Researcher: The binder is a nanobody against 4-carboxymuconolactone decarboxylase from Actinomycetota, with both chains numbered sequentially.

Target: MSDPVHDAGMAVRREVLGDAHVDSAIERTTDFTAPFQDFITRYAWGGVWTRDGLDRRTRSAVTLATLTSLGRENEIAMHVRAALRNGLTREEIAEVLLHTSVYAGVPAANAAFAIAQEALDEEGAGT

Starting design: EVQLVESGGGQVETGGSLRLSCQASGSDFSIYIMAWFRQRPGKEREFVATISQRRGIPTYGSSVKGRFTISRDNAKSTVYLQMNSLKPEDTAVYYCYAYNMKSDSWGQGTQVTVSS

The two are predicted to dock like this:
Amino acid sequence: MSDPVHDAGMAVRREVLGDAHVDSAIERTTDFTAPFQDFITRYAWGGVWTRDGLDRRTRSAVTLATLTSLGRENEIAMHVRAALRNGLTREEIAEVLLHTSVYAGVPAANAAFAIAQEALDEEGAGT
Amino acid sequence: EVQLVESGGGQVETGGSLRLSCQASGSDFSIYIMAWFRQRPGKEREFVATISQRRGIPTYGSSVKGRFTISRDNAKSTVYLQMNSLKPEDTAVYYCYAYNMKSDSWGQGTQVTVSS
Repeated sequence: MSDPVHDAGMAVRREVLGDAHVDSAIERTTDFTAPFQDFITRYAWGGVWTRDGLDRRTRSAVTLATLTSLGRENEIAMHVRAALRNGLTREEIAEVLLHTSVYAGVPAANAAFAIAQEALDEEGAGT
Repeated sequence: EVQLVESGGGQVETGGSLRLSCQASGSDFSIYIMAWFRQRPGKEREFVATISQRRGIPTYGSSVKGRFTISRDNAKSTVYLQMNSLKPEDTAVYYCYAYNMKSDSWGQGTQVTVSS
């Protein structure tokens, strides 16, 4: 019997990040990375993203602000697309990054805006 | 520890509908994330749907999205699964599941049979 928290987490993960992203991550999983992939699916997706203390829109905004502030450029594009799935508009994503610049600094926000614009253009949300 | 009892299973023809209920007792229902799982004949138990504690934010498995609806009534300590447009492949034992950061619990299951 599969772990129910893992399975619920995987369903949430797919809804937030998209099936194509998750399928690619699963395909890239190796014996070395498998315990970590299991952990993030159970802990982050099954344990945190499933909770309703914050709605998914708010969770996406916090995520974008955190990634921007930490300079996690590789993850920003993915979470811009996730924010659209969670119901943020292009304008709201811009407001999150703008607000983040006040506290995390202009260089980090400038990088995040560039990444976000490219991701949004690819999704067609700006047309 | 929360105890869960499913009801509402039965036999129905392809295209039909059923509504499953899961009654909780023994603990504060509103602190649990609630979920439905199913086990089809000869297969491992699979995820069907989950719903958050108070806001009722649902997530669905791909095979049931658009056909099934999970809901909850915290005043009655009950979670529901409305199953529409049923197919023979929906035949399974359906299990209610509750969890939070500290504990989890399974129901005993209720049989759903969808005939051709």

How does it sit?

Modeller: Its framework and CDR3 cover the target's first helix, around Pro4 to Glu15, while CDR2 meets the loop around target Asp52. Every structure and outcome here is a computer prediction, not a measurement.

Researcher: What about p.Ile57Pro with p.Thr59Ala?

Modeller: In CDR2, Ile57 grazes the target loop, while Thr59 rests on target Ala11, Val12 and Glu15 and hydrogen-bonds to Glu15 and Arg56. Predicted affinity falls, with no reliable pose. Proline may distort CDR2, but the substitutions are not tested separately.

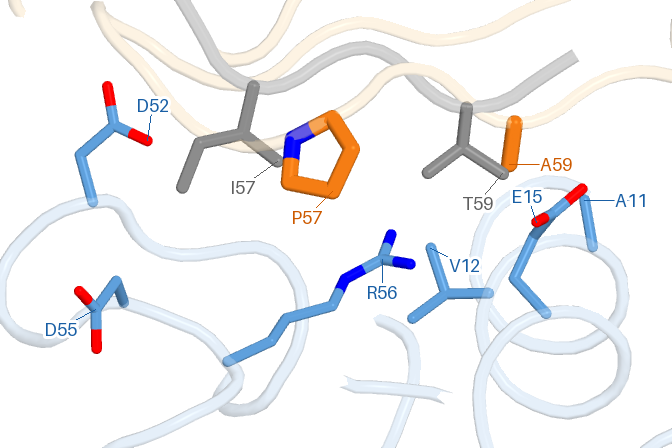
Binder p.Ile57Pro and p.Thr59Ala near target Glu15 and Arg56, with old side chains gray, new ones orange and target residues blue. In every panel, a dashed line is a polar contact in that particular model; the text goes by what most predictions agree on, which may be fewer bonds.

Researcher: And p.Gln53Ala with p.Tyr99Leu?

Modeller: Gln53 in CDR2 hydrogen-bonds to the backbone of target Asp52. Tyr99 in CDR3 lies against target Val5 and bonds to the Gly46 backbone. The modelled interface deteriorates sharply, leaving the placement uncertain. Losing two anchors together could explain that.

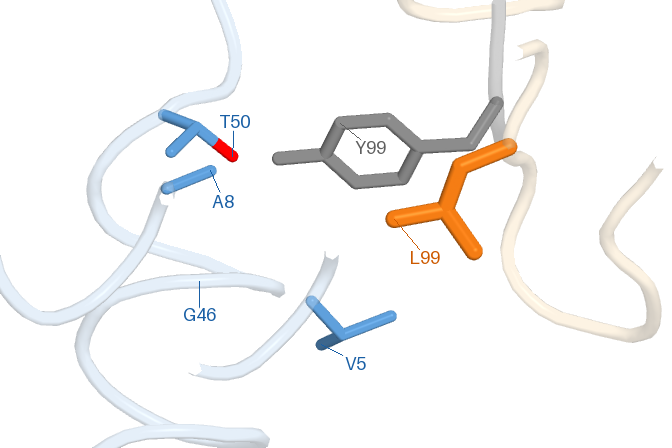
Binder p.Tyr99Leu beside target Val5 and Gly46.

Researcher: How do p.Ile33Leu and p.Ile57Phe fare?

Modeller: Ile33 in CDR1 touches target Thr50, and Ile57 has only glancing contacts. Predicted affinity is essentially unchanged, so the incumbent stays. Leu33 keeps its contact and Phe57 meets target Asp52, Leu54 and Asp55, but nearby hydrogen bonds are both gained and lost, perhaps cancelling out.

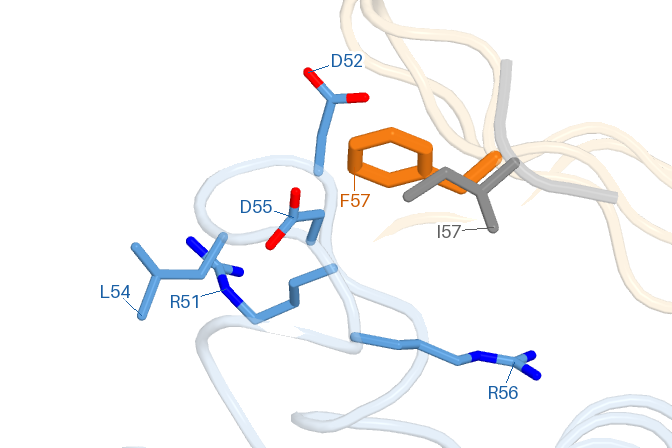
Binder p.Ile57Phe beside target Asp52, Leu54 and Asp55.

Researcher: What of p.Arg55Val with p.Tyr99Arg?

Modeller: Arg55 in CDR2 hydrogen-bonds to target Asp52, and Tyr99 bridges target Val5 and Gly46. This variant is predicted to diminish binding greatly, and no dependable pose emerges. Arginine may put a charge where the nonpolar helix face suits a ring.

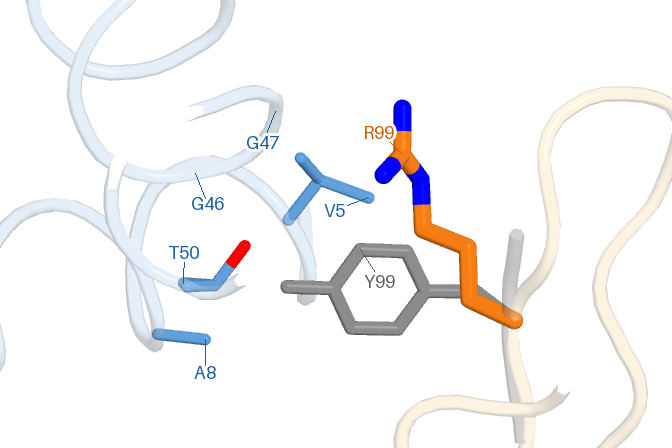
Binder p.Tyr99Arg, overlaid on the incumbent's pose, near target Val5 and Gly46.

Researcher: Suppose we take p.Gln53His and p.Arg54Tyr?

Modeller: Both original CDR2 residues bond to target Asp52, Arg54 through its own backbone. Predicted affinity falls steeply, and the complex is poorly defined. Two rings might crowd this turn, and a positive charge near the aspartate is lost.

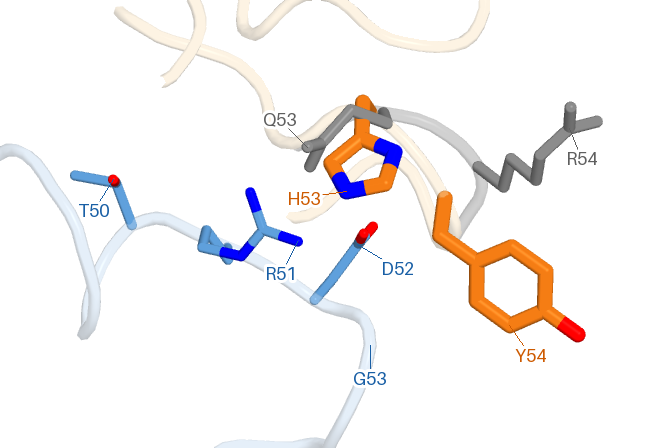
Binder p.Gln53His and p.Arg54Tyr near target Arg51 and Asp52.

Researcher: And p.Thr59Ile with p.Tyr99Leu?

Modeller: Thr59 bonds to target Glu15 and Arg56, and Tyr99 to target Gly46. The modelled interface deteriorates badly, with no trustworthy placement. Leu99 has now featured in two large losses, which casts suspicion on it, though isoleucine may also be too bulky.

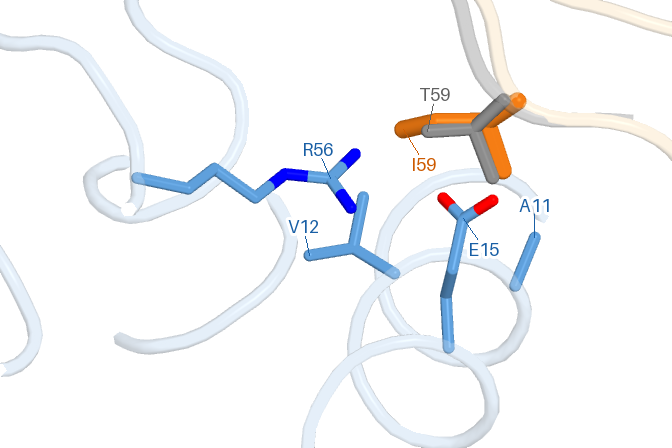
Binder p.Thr59Ile near target Ala11, Val12, Glu15 and Arg56.

Researcher: What about p.Asp28Asn with p.Pro58Thr?

Modeller: Asp28 in CDR1 has no lasting target contact, and Pro58 in CDR2 only brushes target Glu15 and Arg56. Predicted affinity holds about level, and the starting design remains the incumbent. Both replacements stay peripheral, which probably explains it, although binder Ser52 gains a hydrogen bond to target Asp52.

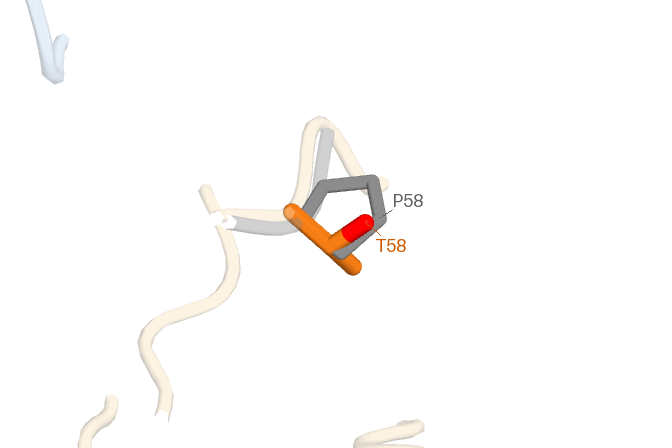
Binder p.Pro58Thr, with no target residue close enough to draw.

Researcher: How about p.Ile33Lys and p.Arg54Gln?

Modeller: Ile33 leans on target Thr50, and Arg54's backbone bonds to target Asp52. The pair is predicted to diminish binding, and the pose becomes uncertain. Moving a positive charge from beside the aspartate into a packing position could be responsible.

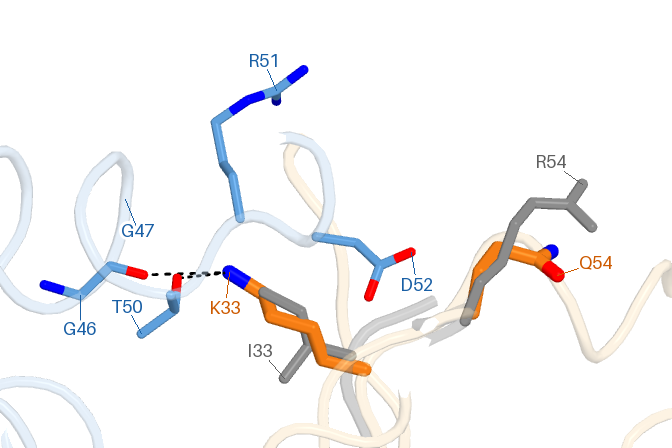
Binder p.Ile33Lys and p.Arg54Gln near target Thr50 and Asp52.

Researcher: What do p.Thr59Ser and p.Tyr99Trp do?

Modeller: Thr59 both packs and hydrogen-bonds around target Glu15, while Tyr99 touches target Val5 and Gly46. Predicted affinity rises, making this the incumbent. Ser59 keeps the bonds to target Glu15 and Arg56 but sheds the packing. Trp99 gives up the Gly46 bond and spans target Val5, Ala8 and Thr50. Its broader ring plausibly covers that patch better, though serine may contribute.

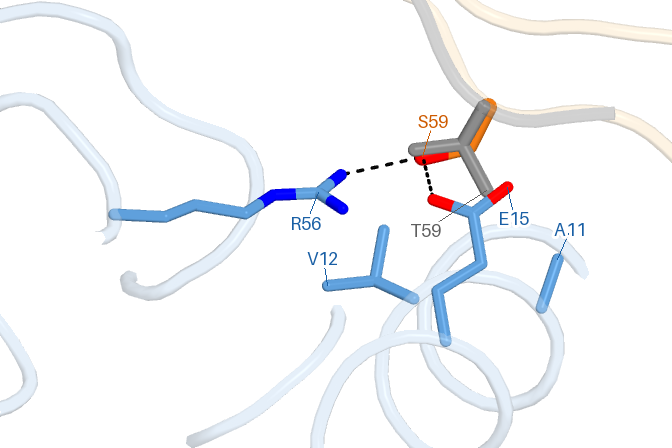
Binder p.Thr59Ser beside target Glu15 and Arg56.

Researcher: From there, p.Arg55Met with p.Ser59Ala?

Modeller: Arg55 makes two hydrogen bonds with target Asp52, and Ser59 bonds to target Glu15 and Arg56. The modelled interface improves, and both substitutions carry forward. Met55 retains the bond from its own backbone and lies along target Asp52 and Asp55. Ala59 nestles against target Ala11 and Val12, while binder Pro58's backbone gains a bond to target Arg56. Close packing seems to outweigh the lost polar contacts. Alanine is evidently tolerated here, pointing toward proline in the earlier p.Ile57Pro variant.

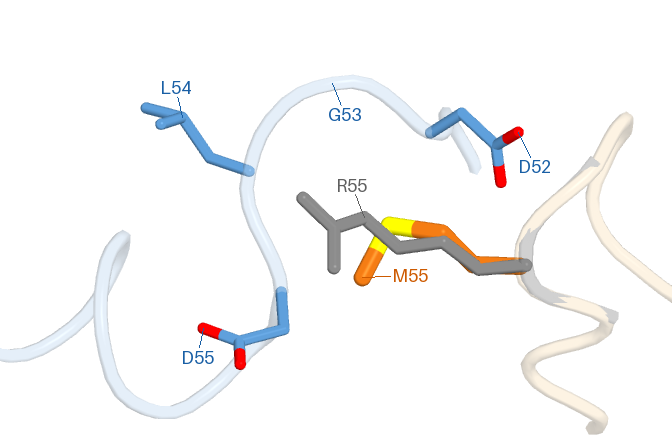
Binder p.Arg55Met along target Asp52, Gly53, Leu54 and Asp55.

Researcher: And p.Thr50Phe with p.Ala59Asn?

Modeller: Binder Thr50 in CDR2 skims target Ala8 and Val12, and Ala59 sits against target Ala11 and Val12. Predicted affinity falls heavily, without a credible pose. Both replacements are larger and may push the helix away.

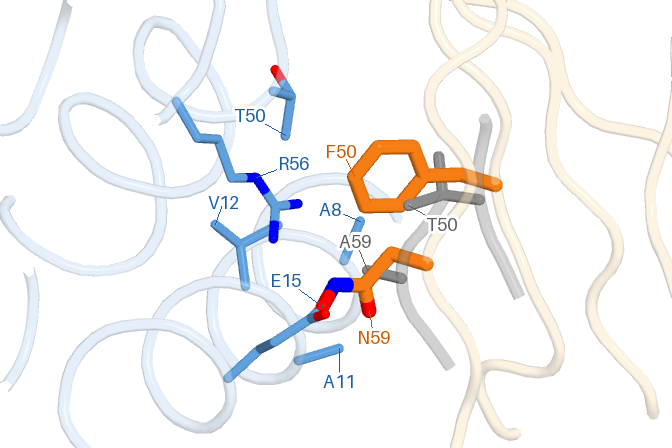
Binder p.Thr50Phe and p.Ala59Asn near target Ala8, Ala11 and Val12.

Researcher: What about p.Ser52Ala with p.Arg54Lys?

Modeller: In the incumbent, binder Ser52 and the Arg54 backbone both hydrogen-bond to target Asp52. The modelled interface deteriorates. Lys54 preserves the backbone bond, but Ala52 merely touches the aspartate. Binder Ile33 also loses contact with target Arg51, and binder Gln53 its packing on target Asp52. Removing the hydroxyl may loosen the loop's hold.

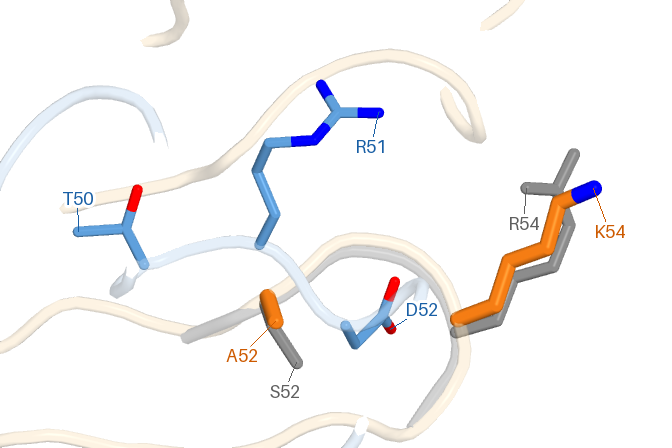
Binder p.Ser52Ala and p.Arg54Lys near target Arg51 and Asp52.

Researcher: How do p.Ile57Tyr and p.Ala59Arg fare?

Modeller: Ile57 now rests on target Asp55 and Arg56, and Ala59 on the first helix. They are predicted to diminish binding severely, leaving no settled pose. Since a ring at 57 was tolerated earlier, the likelier problem is arginine's bulk and charge near target Arg56.

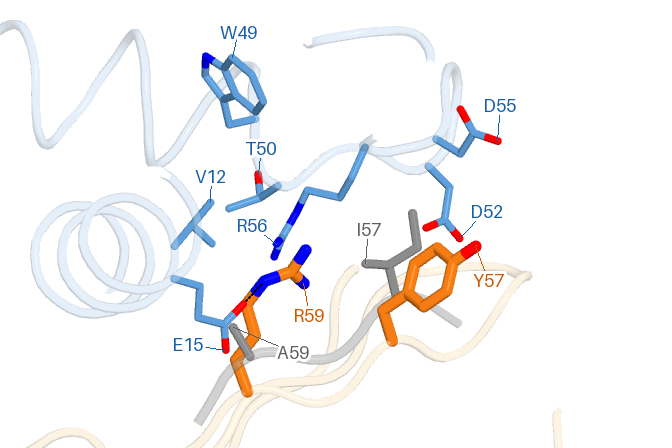
Binder p.Ile57Tyr and p.Ala59Arg near target Val12, Asp55 and Arg56.

Researcher: And p.Arg54Pro with p.Tyr97Arg?

Modeller: Arg54's backbone bonds to target Asp52, and Tyr97 in CDR3 lies on target Pro4. Predicted affinity falls a long way, and the placement is unreliable. Proline lacks the backbone NH that could bond to the aspartate, and arginine may suit nonpolar Pro4 poorly.

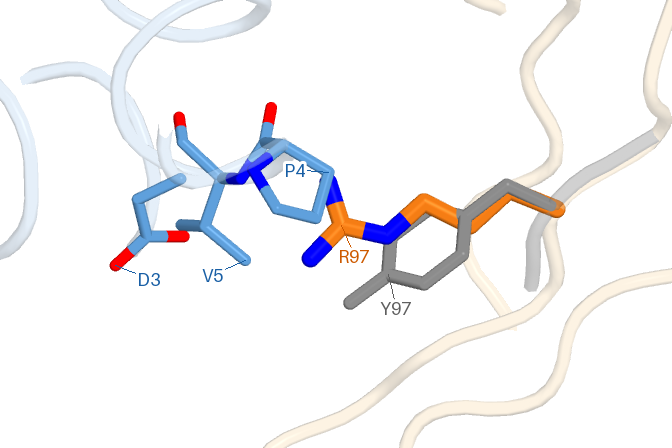
Binder p.Tyr97Arg, overlaid on the incumbent's pose, near target Asp3, Pro4 and Val5.

Researcher: What of p.Ser52Asn with p.Tyr97Val?

Modeller: Binder Ser52 bonds to target Asp52, and Tyr97 covers target Pro4. The modelled interface improves greatly, giving a new incumbent. Asn52 bonds to the backbone of target Thr50. Val97 hardly reaches target Pro4, but binder Trp99 now does, while binder Phe37 gains target Ser2 and Met55 gains target Gly53. Binder Ile33 loses its packing, and Gln53 its hydrogen bond. A smaller residue at 97 may let the helix settle closer, but neither substitution can be credited alone.

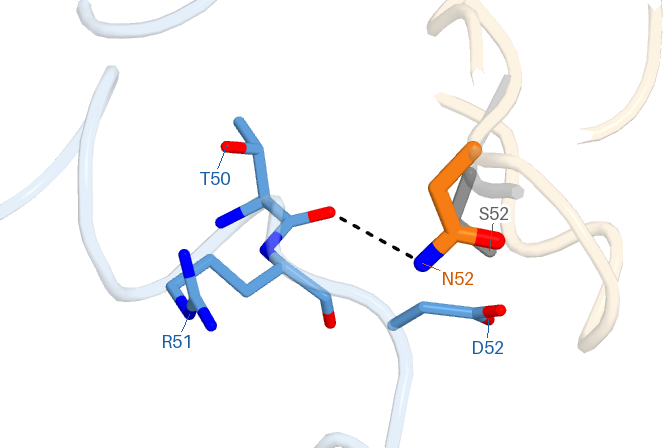
Binder p.Ser52Asn near target Thr50, Arg51 and Asp52.

Researcher: Which design is best overall?

Modeller: That one, with a confidently modelled interface and predicted affinity far above the start. It carries p.Ser52Asn, p.Arg55Met, p.Thr59Ala, p.Tyr97Val and p.Tyr99Trp.

Final design: EVQLVESGGGQVETGGSLRLSCQASGSDFSIYIMAWFRQRPGKEREFVATINQRMGIPAYGSSVKGRFTISRDNAKSTVYLQMNSLKPEDTAVYYCVAWNMKSDSWGQGTQVTVSS

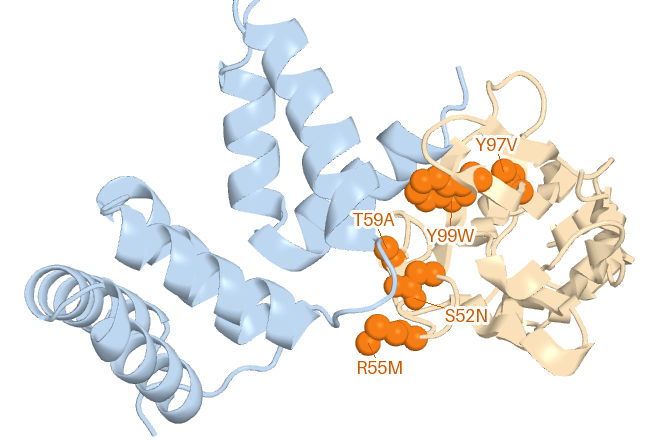
The final complex, with the target pale blue, the binder pale orange and side chains changed from the start as orange spheres.

Researcher: So what does this target want from a binder?

Modeller: The predictions favor aromatic cover for the target's N-terminal stretch, from binder Phe37, Phe47, Trp106 and Trp99, with valine alongside at 97. Against target Ala11 and Val12 they favor a small residue at binder 59, with framework Lys65 nearby pairing with target Glu15. At the target loop, they favor a hydrogen-bonding side chain at binder 52, methionine at 55, and Arg54, which forms a salt bridge with target Asp52 in the final model.

They disfavor bulk at binder 50 or 59, proline at 54 or 57, leucine at 99, and positive charge at 33, 97 or 99. Because every substitution comes paired with another, these single-position preferences remain inferences.